Our target today is a DUF2147 domain-containing protein from Lichenihabitantaceae, and our binder is a minibinder of 66 residues. Every structure and every binding effect I describe is a computed prediction; nothing here has been measured.

The target sequence: MKTIITAATLGLMAFIPQSFAKDLGTMDPTGTWLTEDGRAKVRIEKCGVDLKEICGNISWLRDPLDDKGRPKMDIKNPDPAKRTRPTLGMPLLQNLKPDDDDVYSGEIYNAENGKMYDVTLKVEKPSDLHVKGCMLSILCGSQHWARVADIPATVVAQSQKPAKARLQSVAPSQ
The starting binder: QLRFNVTYEEFKKAFDKVPNGQKLKQVLEALPVFNFEATPEQMEELMKEAEAAQAAAEAAEEEEEQ

Here is the predicted structure of the unmutated complex.
Amino acid sequence: MKTIITAATLGLMAFIPQSFAKDLGTMDPTGTWLTEDGRAKVRIEKCGVDLKEICGNISWLRDPLDDKGRPKMDIKNPDPAKRTRPTLGMPLLQNLKPDDDDVYSGEIYNAENGKMYDVTLKVEKPSDLHVKGCMLSILCGSQHWARVADIPATVVAQSQKPAKARLQSVAPSQ
Amino acid sequence: QLRFNVTYEEFKKAFDKVPNGQKLKQVLEALPVFNFEATPEQMEELMKEAEAAQAAAEAAEEEEEQ
């Protein structure tokens, strides 16, 4: 008499692949991108008054702590008030405006020296973002960032708190 | 840690267009920004050229101030 059990298990595996295909089908620069060296993820979102620009914030760091076990801070920032902000969550890509066919142009912040540089972004393939950084408009170099899954917004918001405030929020309040 | 890849040839083209008094500054400012696809010998030659250009520019400034 009937053996009906075997077909049901194969049907459950069909539901997983579809979320992966959505990420491959977009030429949109928004989303989360892994830097070429694998050390950071950058969340790119629409920004500006008319939402025609894009901006990028660091949403994840492979090595979020310094050699003393403290959160990496933006210590080279020219504004002393910003030197206590964590690197995790800080602005990286700023004021990128649409230029030619699917190219965005604006600035990128380099936390190692506290300086801003010209940058262009272009999605060359659904999961390949060409990031071109320039000095003096004539010296340019490249990176290629890979599209990855988003980081939860709650995790990013917590990383933007000053290190002093985060330590106090962990301590008992009584 | 966001360094952009640049070939030695591309860097040299831009470097050659920079005024002598700014060549050393440009090289030093580029080091934290770019990964130079260059041999150690090419990097050493570049630094020597930049230092020589700076010295020439400083000598020219002293001549004008007299």

Let's look at how this starting design sits. It covers a patch of the target built mostly from strands, with a few loop residues at the edge. The binder's first five residues, all loop, do much of the work. Q1 hydrogen-bonds to the target's R39, L2 rests on T35 and L92, and R3 forms a salt bridge with E112. F4 is buried among I108, V131, K132, G133, G141 and S142. N5 hydrogen-bonds to E36 and, through both backbone and side chain, to the backbone of S142. Further along, F11 and A14 on the binder's first helix lean on the target's L139. At the end of the second helix, P32 offers a backbone hydrogen bond to N110 and V33 touches Y117. Just after it, F34 sits against M135, L139, C140 and G141. The third helix makes no listed contact.

The first design carries two replacements, R3P in the opening loop and V33S near the end of helix 2. Against the best design so far, which is still the start, this variant is predicted to lose on affinity, and by a wide margin. R3 had its salt bridge with the target's E112 and a backbone hydrogen bond to Q143, while V33 touched Y117. Proline cannot carry a charge, so losing that salt bridge probably matters, but the two replacements came together and the new residues have no reliable placement. The start stays in hand.

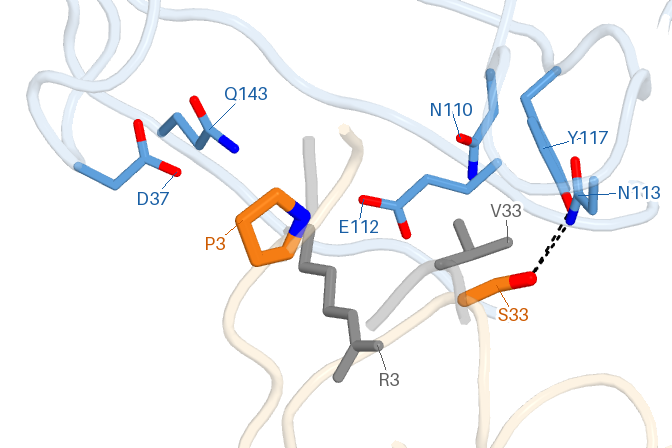
R3P and V33S on the binder, near target residues E112, Q143, N110 and Y117, with old side chains gray, new ones orange and the target's blue. Throughout, dashed lines are the polar contacts of just the one model drawn; the description keeps to bonds found in a majority of the models.

Next, Q1N and L2D, side by side at the very start of the binder. This variant shows reduced predicted binding to the target. Q1 had been hydrogen-bonded to the target's R39, with a backbone hydrogen bond to E112, and L2 had rested on T35 and L92. The model doesn't settle on a position for either new residue. A plausible reading is that a charged aspartate suits L2's greasy contact with L92 poorly, though we can't separate its share from Q1N's. The start is kept again.

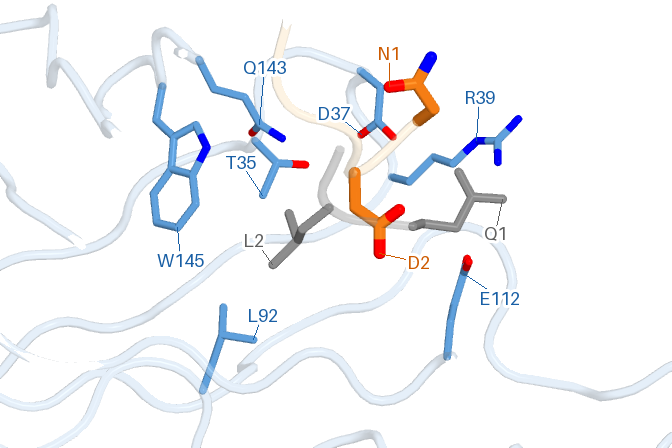
Q1N and L2D at the start of the binder, near target residues R39, E112, T35 and L92.

Now a single replacement on helix 2, Q26F. Introduced into the binder, it gives a predicted affinity that is greatly improved. Q26 only grazed the target's M135 and L139. F26 lies firmly against both, and adds L136 and I138. This stretch of the target is largely hydrophobic, so a large aromatic side chain likely suits it better than a polar one. There is a small cost elsewhere: Q1's backbone hydrogen bond to E112 and L2's contact with T35 both go. Q26F becomes the best design so far, and we build on it.

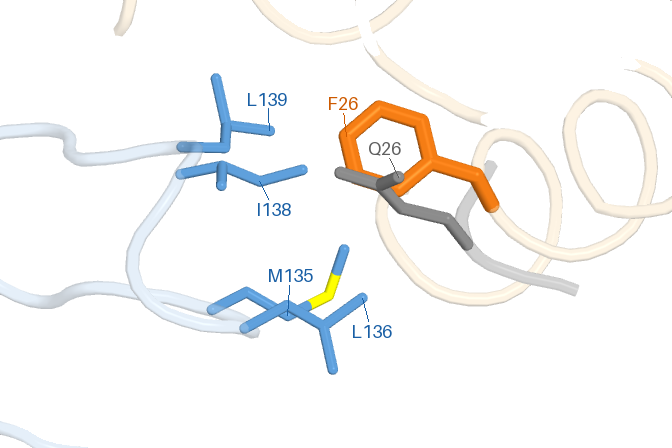
Q26F on the binder's helix 2, facing target residues M135, L136, I138 and L139.

On helix 1 we try E10S. The change seems to do nothing to predicted binding. E10 came only loosely near the target's L139 and C140, and S10 comes loosely near L139 alone. Elsewhere, L2 picks up T35 again. With so little contact before or after, it's no great surprise that swapping a charged side chain for a small polar one leaves the prediction where it was. We don't carry it forward.

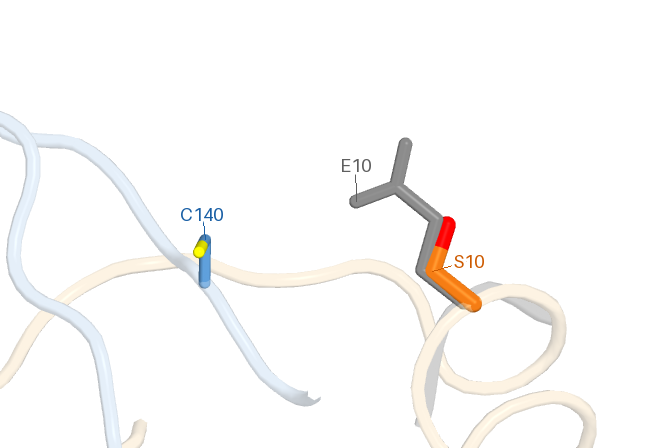
E10S on the binder's helix 1, with target residue C140.

Back to the opening loop, with L2Y. Against the best design so far, this variant is predicted to tie on affinity. L2 was resting on the target's I108 and W145; Y2 rests on L92 instead. So the partners change, but the contact remains mostly hydrophobic, and tyrosine's ring can probably serve there about as well as leucine. The leucine stays.

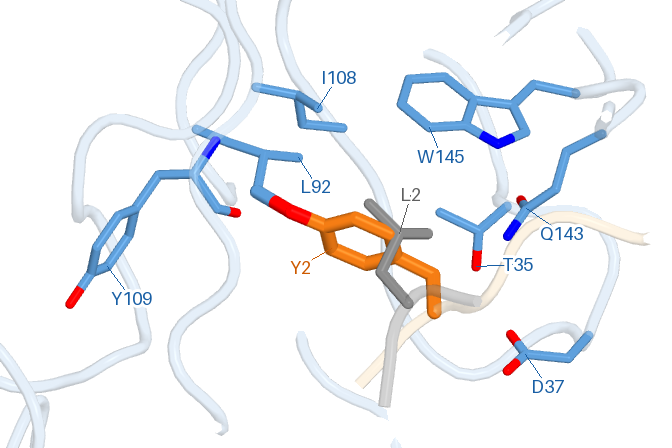
L2Y in the binder's opening loop, near target residues L92, I108 and W145.

The next design trims a ring away: F34A, in the loop after helix 2. The variant shows sharply reduced predicted binding. F34 had covered the target's M135, L139, C140 and G141, and A34 holds no steady contact at all. Neighbors do shift, with F4 reaching M135 and Q143 and E29 touching L136, but F26 loses M135 and P32 loses its backbone hydrogen bond to N110. Alanine is probably just too small to fill the space the ring leaves. F34 stays.

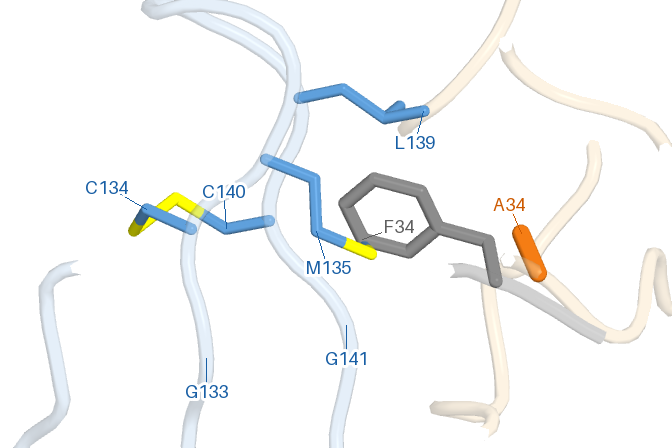
F34A in the binder's loop after helix 2, near target residues M135, L139, C140 and G141.

Now P32E, near the end of helix 2. Introduced into the binder, it gives a predicted affinity that is improved, a plain gain. P32 touched the target's E112 and gave a backbone hydrogen bond to N110. E32 keeps that backbone bond, and its side chain adds a hydrogen bond to N113. Meanwhile the binder's E29 forms a salt bridge with K115, and L2 regains T35. A polar side chain that can hydrogen-bond seems to fit beside N113 better than proline's ring. This is now the best design so far, carrying Q26F and P32E.

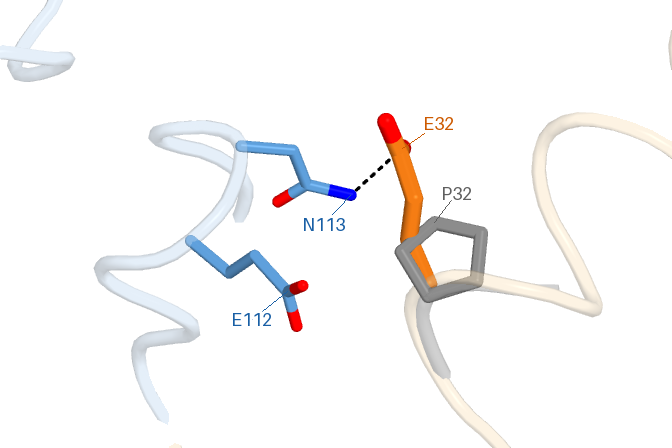
P32E near the end of the binder's helix 2, with target residues E112 and N113.

We return to position 34 with a long charged residue, F34R. The change seems to hurt predicted binding badly. The phenylalanine's contacts are the ones we have met, M135, L139, C140 and G141 on the target. The arginine has no dependable placement in the model, so I can't tell you what it touches. A likely reason is that a positive charge is poorly served by a surface that had been receiving a ring. We go back to F34.

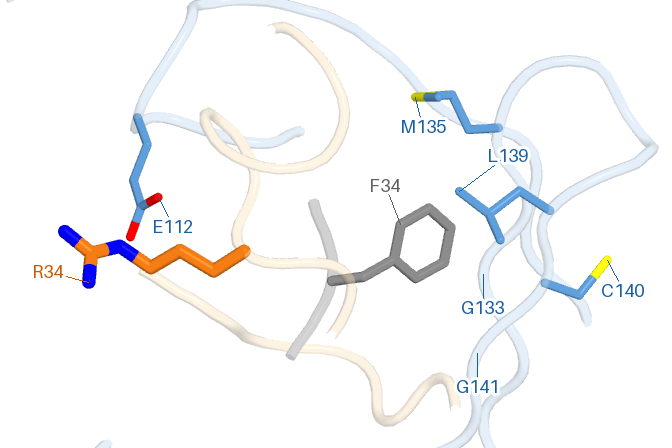
F34R on the binder, near target residues M135, L139, C140 and G141.

The next design pairs F4N in the opening loop with A30F on helix 2. Against the best design so far, it is predicted to lose on affinity, again by a wide margin. F4 had been surrounded by the target's I108, V131, K132, G133, G141, S142 and Q143, while A30 touched M135. Neither new residue can be placed with any certainty. Asparagine is smaller and polar, so it probably can't replace the buried ring, but A30F may share the blame. Both replacements are dropped.

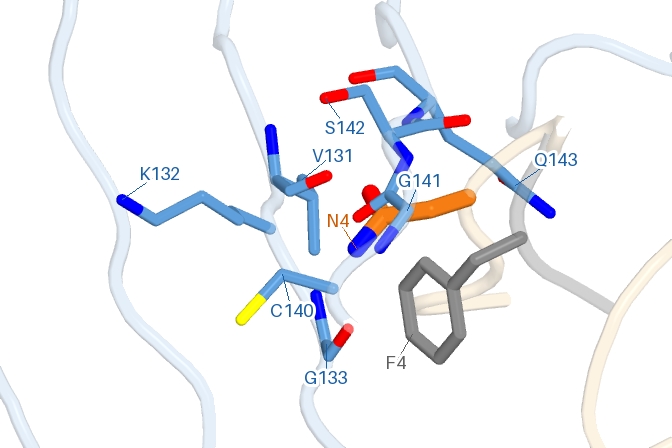
F4N laid onto the earlier design's pose, near target residues V131, K132, G133, G141, S142 and Q143.

What about a different hydrophobic residue at position 26? The design is F26L. It shows strongly reduced predicted binding to the target. F26 reached M135, L136, I138 and L139; L26 keeps only M135 and L139. Other contacts slip too: N5's side-chain hydrogen bond to the backbone of S142, A30's contact with M135, and E32's backbone hydrogen bond to N110. Leucine is hydrophobic but smaller and has no ring, which may be why it falls short here. F26 remains.

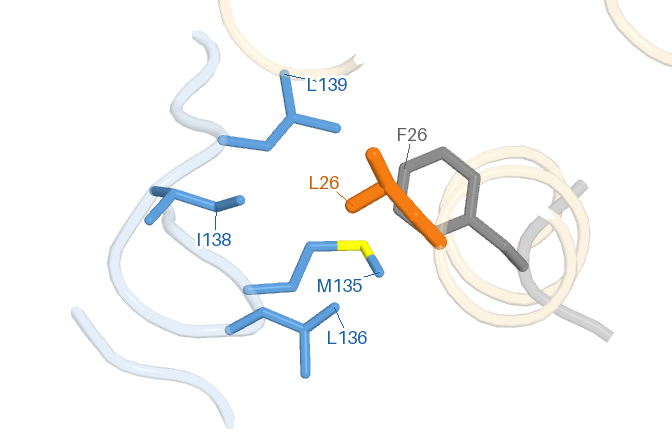
F26L on the binder's helix 2, near target residues M135, L136, I138 and L139.

Now two replacements, V6S and F34I. Introduced together, they give a predicted affinity that is conserved. V6 had only brushed the target's L139, C140 and G141; S6 makes a side-chain hydrogen bond to the backbone of C140. I34 keeps just L139 from the phenylalanine's four partners. Around them, E32 gains a salt bridge with K115, while R3 loses its own with E112. The gains and losses may roughly cancel, and we can't say what either replacement does alone. The design isn't carried on.

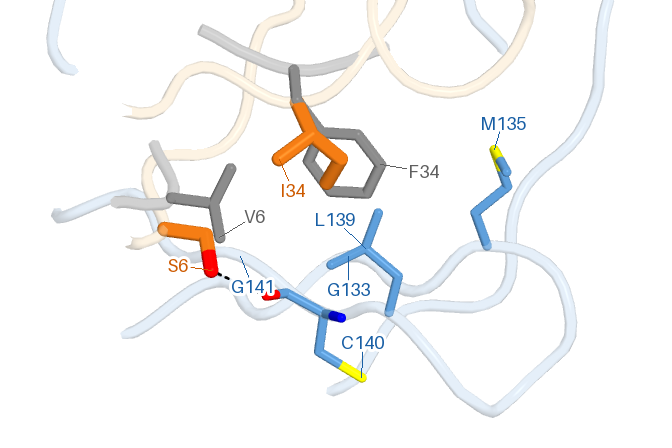
V6S and F34I on the binder, near target residues M135, L139, C140 and G141.

F34I comes back with a different partner, N5T. This change seems to hurt predicted binding. N5 had a hydrogen bond to the target's E36 and two to the backbone of S142, one from its backbone and one from its side chain. T5 only skims G141. I34, meanwhile, holds M135 and L139, and E32 loses its backbone hydrogen bond to N110. The loss of N5's hydrogen bonds is a reasonable suspect, since F34I was tolerated alongside V6S, but that isn't a clean test. Both positions revert.

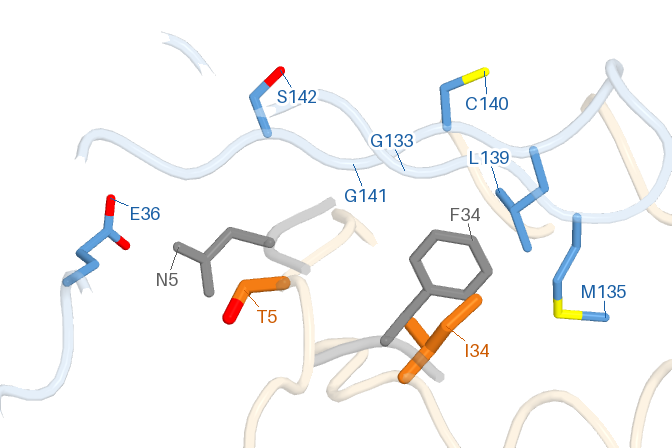
N5T and F34I on the binder, near target residues E36, S142, M135 and L139.

We've seen F4 made smaller; here it is made larger, as F4W. Against the best design so far, the variant is predicted to lose on affinity. W4 stays beside the target's I108, G133, G141, S142 and Q143 but gives up V131 and K132. N5 also loses its side-chain hydrogen bond to the backbone of S142, and E32 its backbone hydrogen bond to N110. Tryptophan is aromatic too, so its extra bulk is the likelier trouble. F4 stays.

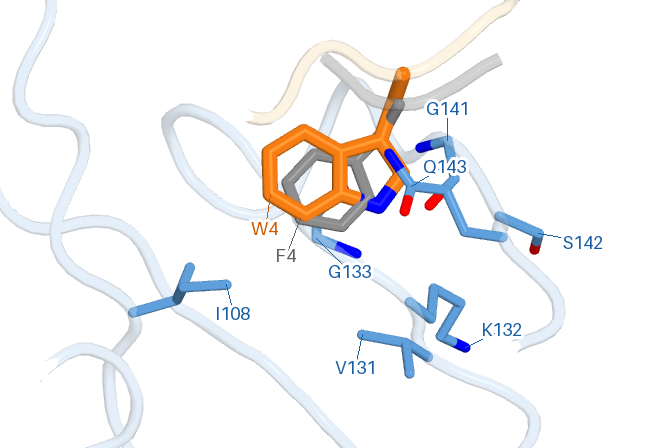
F4W in the binder's opening loop, near target residues I108, V131, K132, G133 and S142.

One more at position 34: F34N. The variant shows reduced predicted binding to the target. N34 hardly meets M135 and L139, and contact with C140 and G141 is gone. The binder's V6 and A14 move onto L139 and I138, which evidently doesn't make up the difference, and E32's backbone hydrogen bond to N110 disappears. A small polar side chain probably gains little from this largely hydrophobic spot. We keep the phenylalanine.

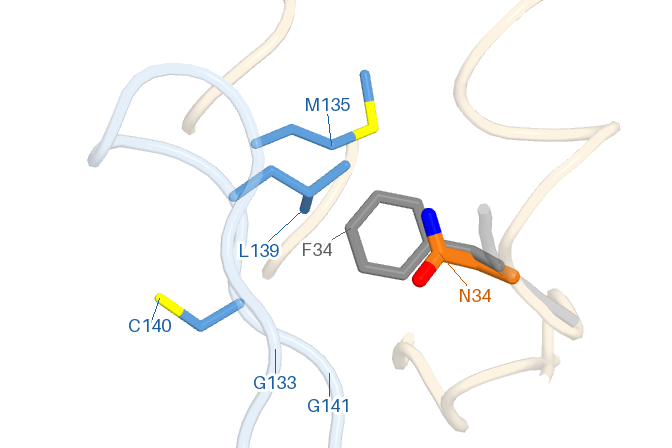
F34N on the binder, near target residues M135, L139, C140 and G141.

Next come two glycines, A30G on helix 2 and E62G on helix 3. Introduced together, they give a predicted affinity that is improved. A30 touched the target's M135, and G30 barely reaches it. E62 had no steady contact before, and G62 has none after. V6 does settle on L139, but L2 loses T35 and F26 loses L139. So the contacts don't explain this gain, and we can't say which glycine brings it. Both are carried forward, joining Q26F and P32E in the best design so far.

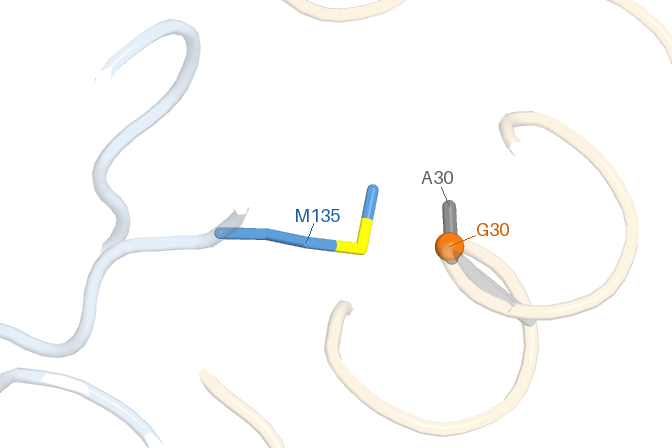
A30G on the binder's helix 2, beside target residue M135.

Now helix 1 takes two arginines, K12R and F15R. The change seems to hurt predicted binding severely. Yet neither position has steady contact with the target, before or after. The recorded differences are modest: F4 gains Q143 and F34 loses C140. One possibility is that F15 helps hold the binder itself together and a charge there disturbs it, but the contacts can't confirm that. Since K12R only trades one positive charge for another, it looks the less likely culprit. Neither is kept.

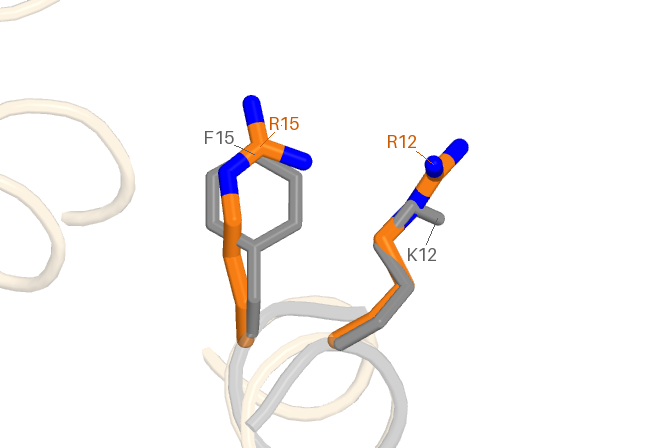
K12R and F15R on the binder's helix 1, with no target residue close enough to be drawn.

At the far end of helix 3 we try E65Q. Against the best design so far, it is predicted to tie on affinity. Neither E65 nor Q65 has steady contact with the target, and no other contact changes. Removing one negative charge this far from the interface apparently matters little. The glutamate stays.

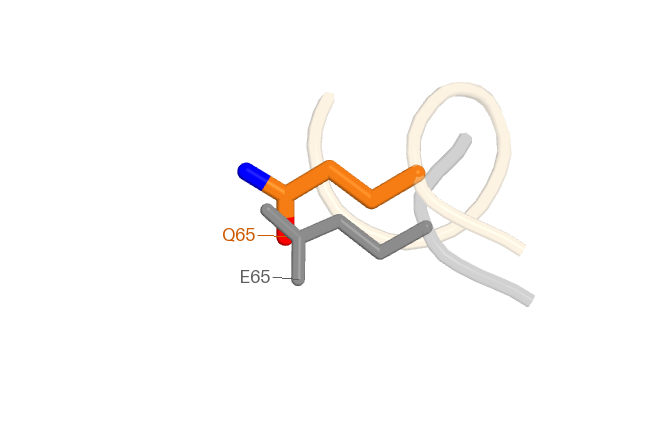
E65Q on the binder's helix 3, with no target residue close enough to be drawn.

In the loop between helices 1 and 2, the replacement is V18L. The variant shows unchanged predicted binding to the target. V18 came only marginally near I138, and L18 rests on it properly; F26 also regains L139. So here are two added hydrophobic contacts with no predicted benefit, and the contacts alone don't tell us why. V18 remains.

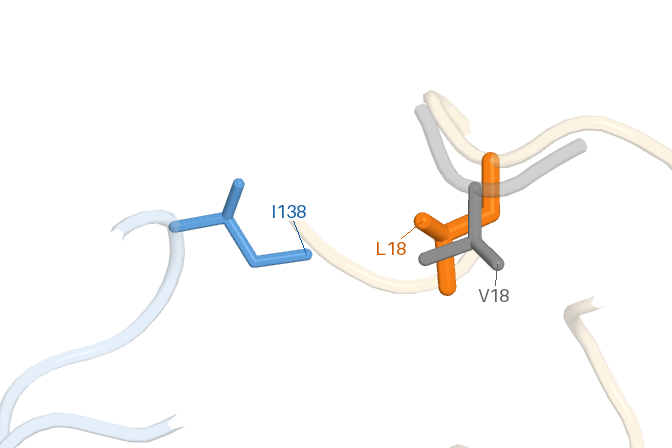
V18L in the binder's loop between helices 1 and 2, with target residue I138.

The same V18L now returns with K25P on helix 2. Together they give a predicted affinity that is conserved. L18 again rests on the target's I138, while position 25 has no steady target contact as lysine or as proline. Proline often disturbs a helix, but no cost shows in this prediction. The pair is not adopted.

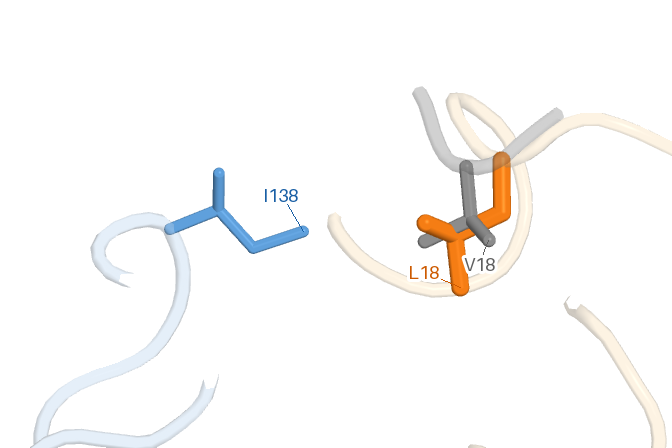
V18L, tested together with K25P, beside target residue I138.

That brings us to the overall best, the design with Q26F, P32E, A30G and E62G, predicted to bind far better than the start.

The final binder: QLRFNVTYEEFKKAFDKVPNGQKLKFVLEGLEVFNFEATPEQMEELMKEAEAAQAAAEAAEGEEEQ

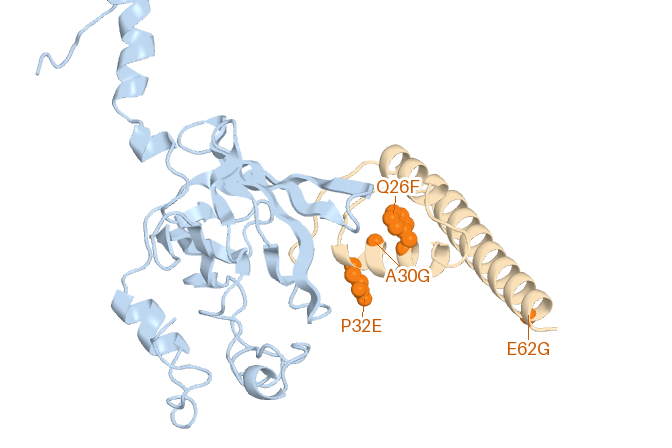
The whole final complex, with the target pale blue, the binder pale orange, and the side chains that differ from the start shown as orange spheres.

So what does this target want from a binder? The predictions favor aromatic rings at three places. Position 26 wants phenylalanine over the M135 to L139 stretch, since both glutamine and leucine score as much weaker there. Position 4 wants phenylalanine too: tryptophan is predicted to be worse, and asparagine fared badly, though only alongside A30F. Position 34 also favors phenylalanine. Alanine, asparagine and arginine all lose there, while isoleucine held level with V6S and lost with N5T, so its own effect stays open.

Around those rings, polar partners look worth keeping. Glutamate at position 32 is favored over proline, near the target's N113. R3 pairs with E112, N5 bonds to E36 and S142, and E29 pairs with K115, but R3 and N5 were only changed in company and E29 was never changed, so treat those as sensible cautions. At position 2, leucine and tyrosine look interchangeable, while aspartate is suspect, having been tested only with Q1N.

What to avoid, then, is shrinking or charging the residue at position 34, and overfilling position 4. Be careful away from the interface as well: the arginine pair at 12 and 15 is predicted to cost a great deal without touching the target. The glycines at 30 and 62 are favored as a pair, for reasons the contacts don't show. And V18L reminds us that an extra contact doesn't always bring a better prediction.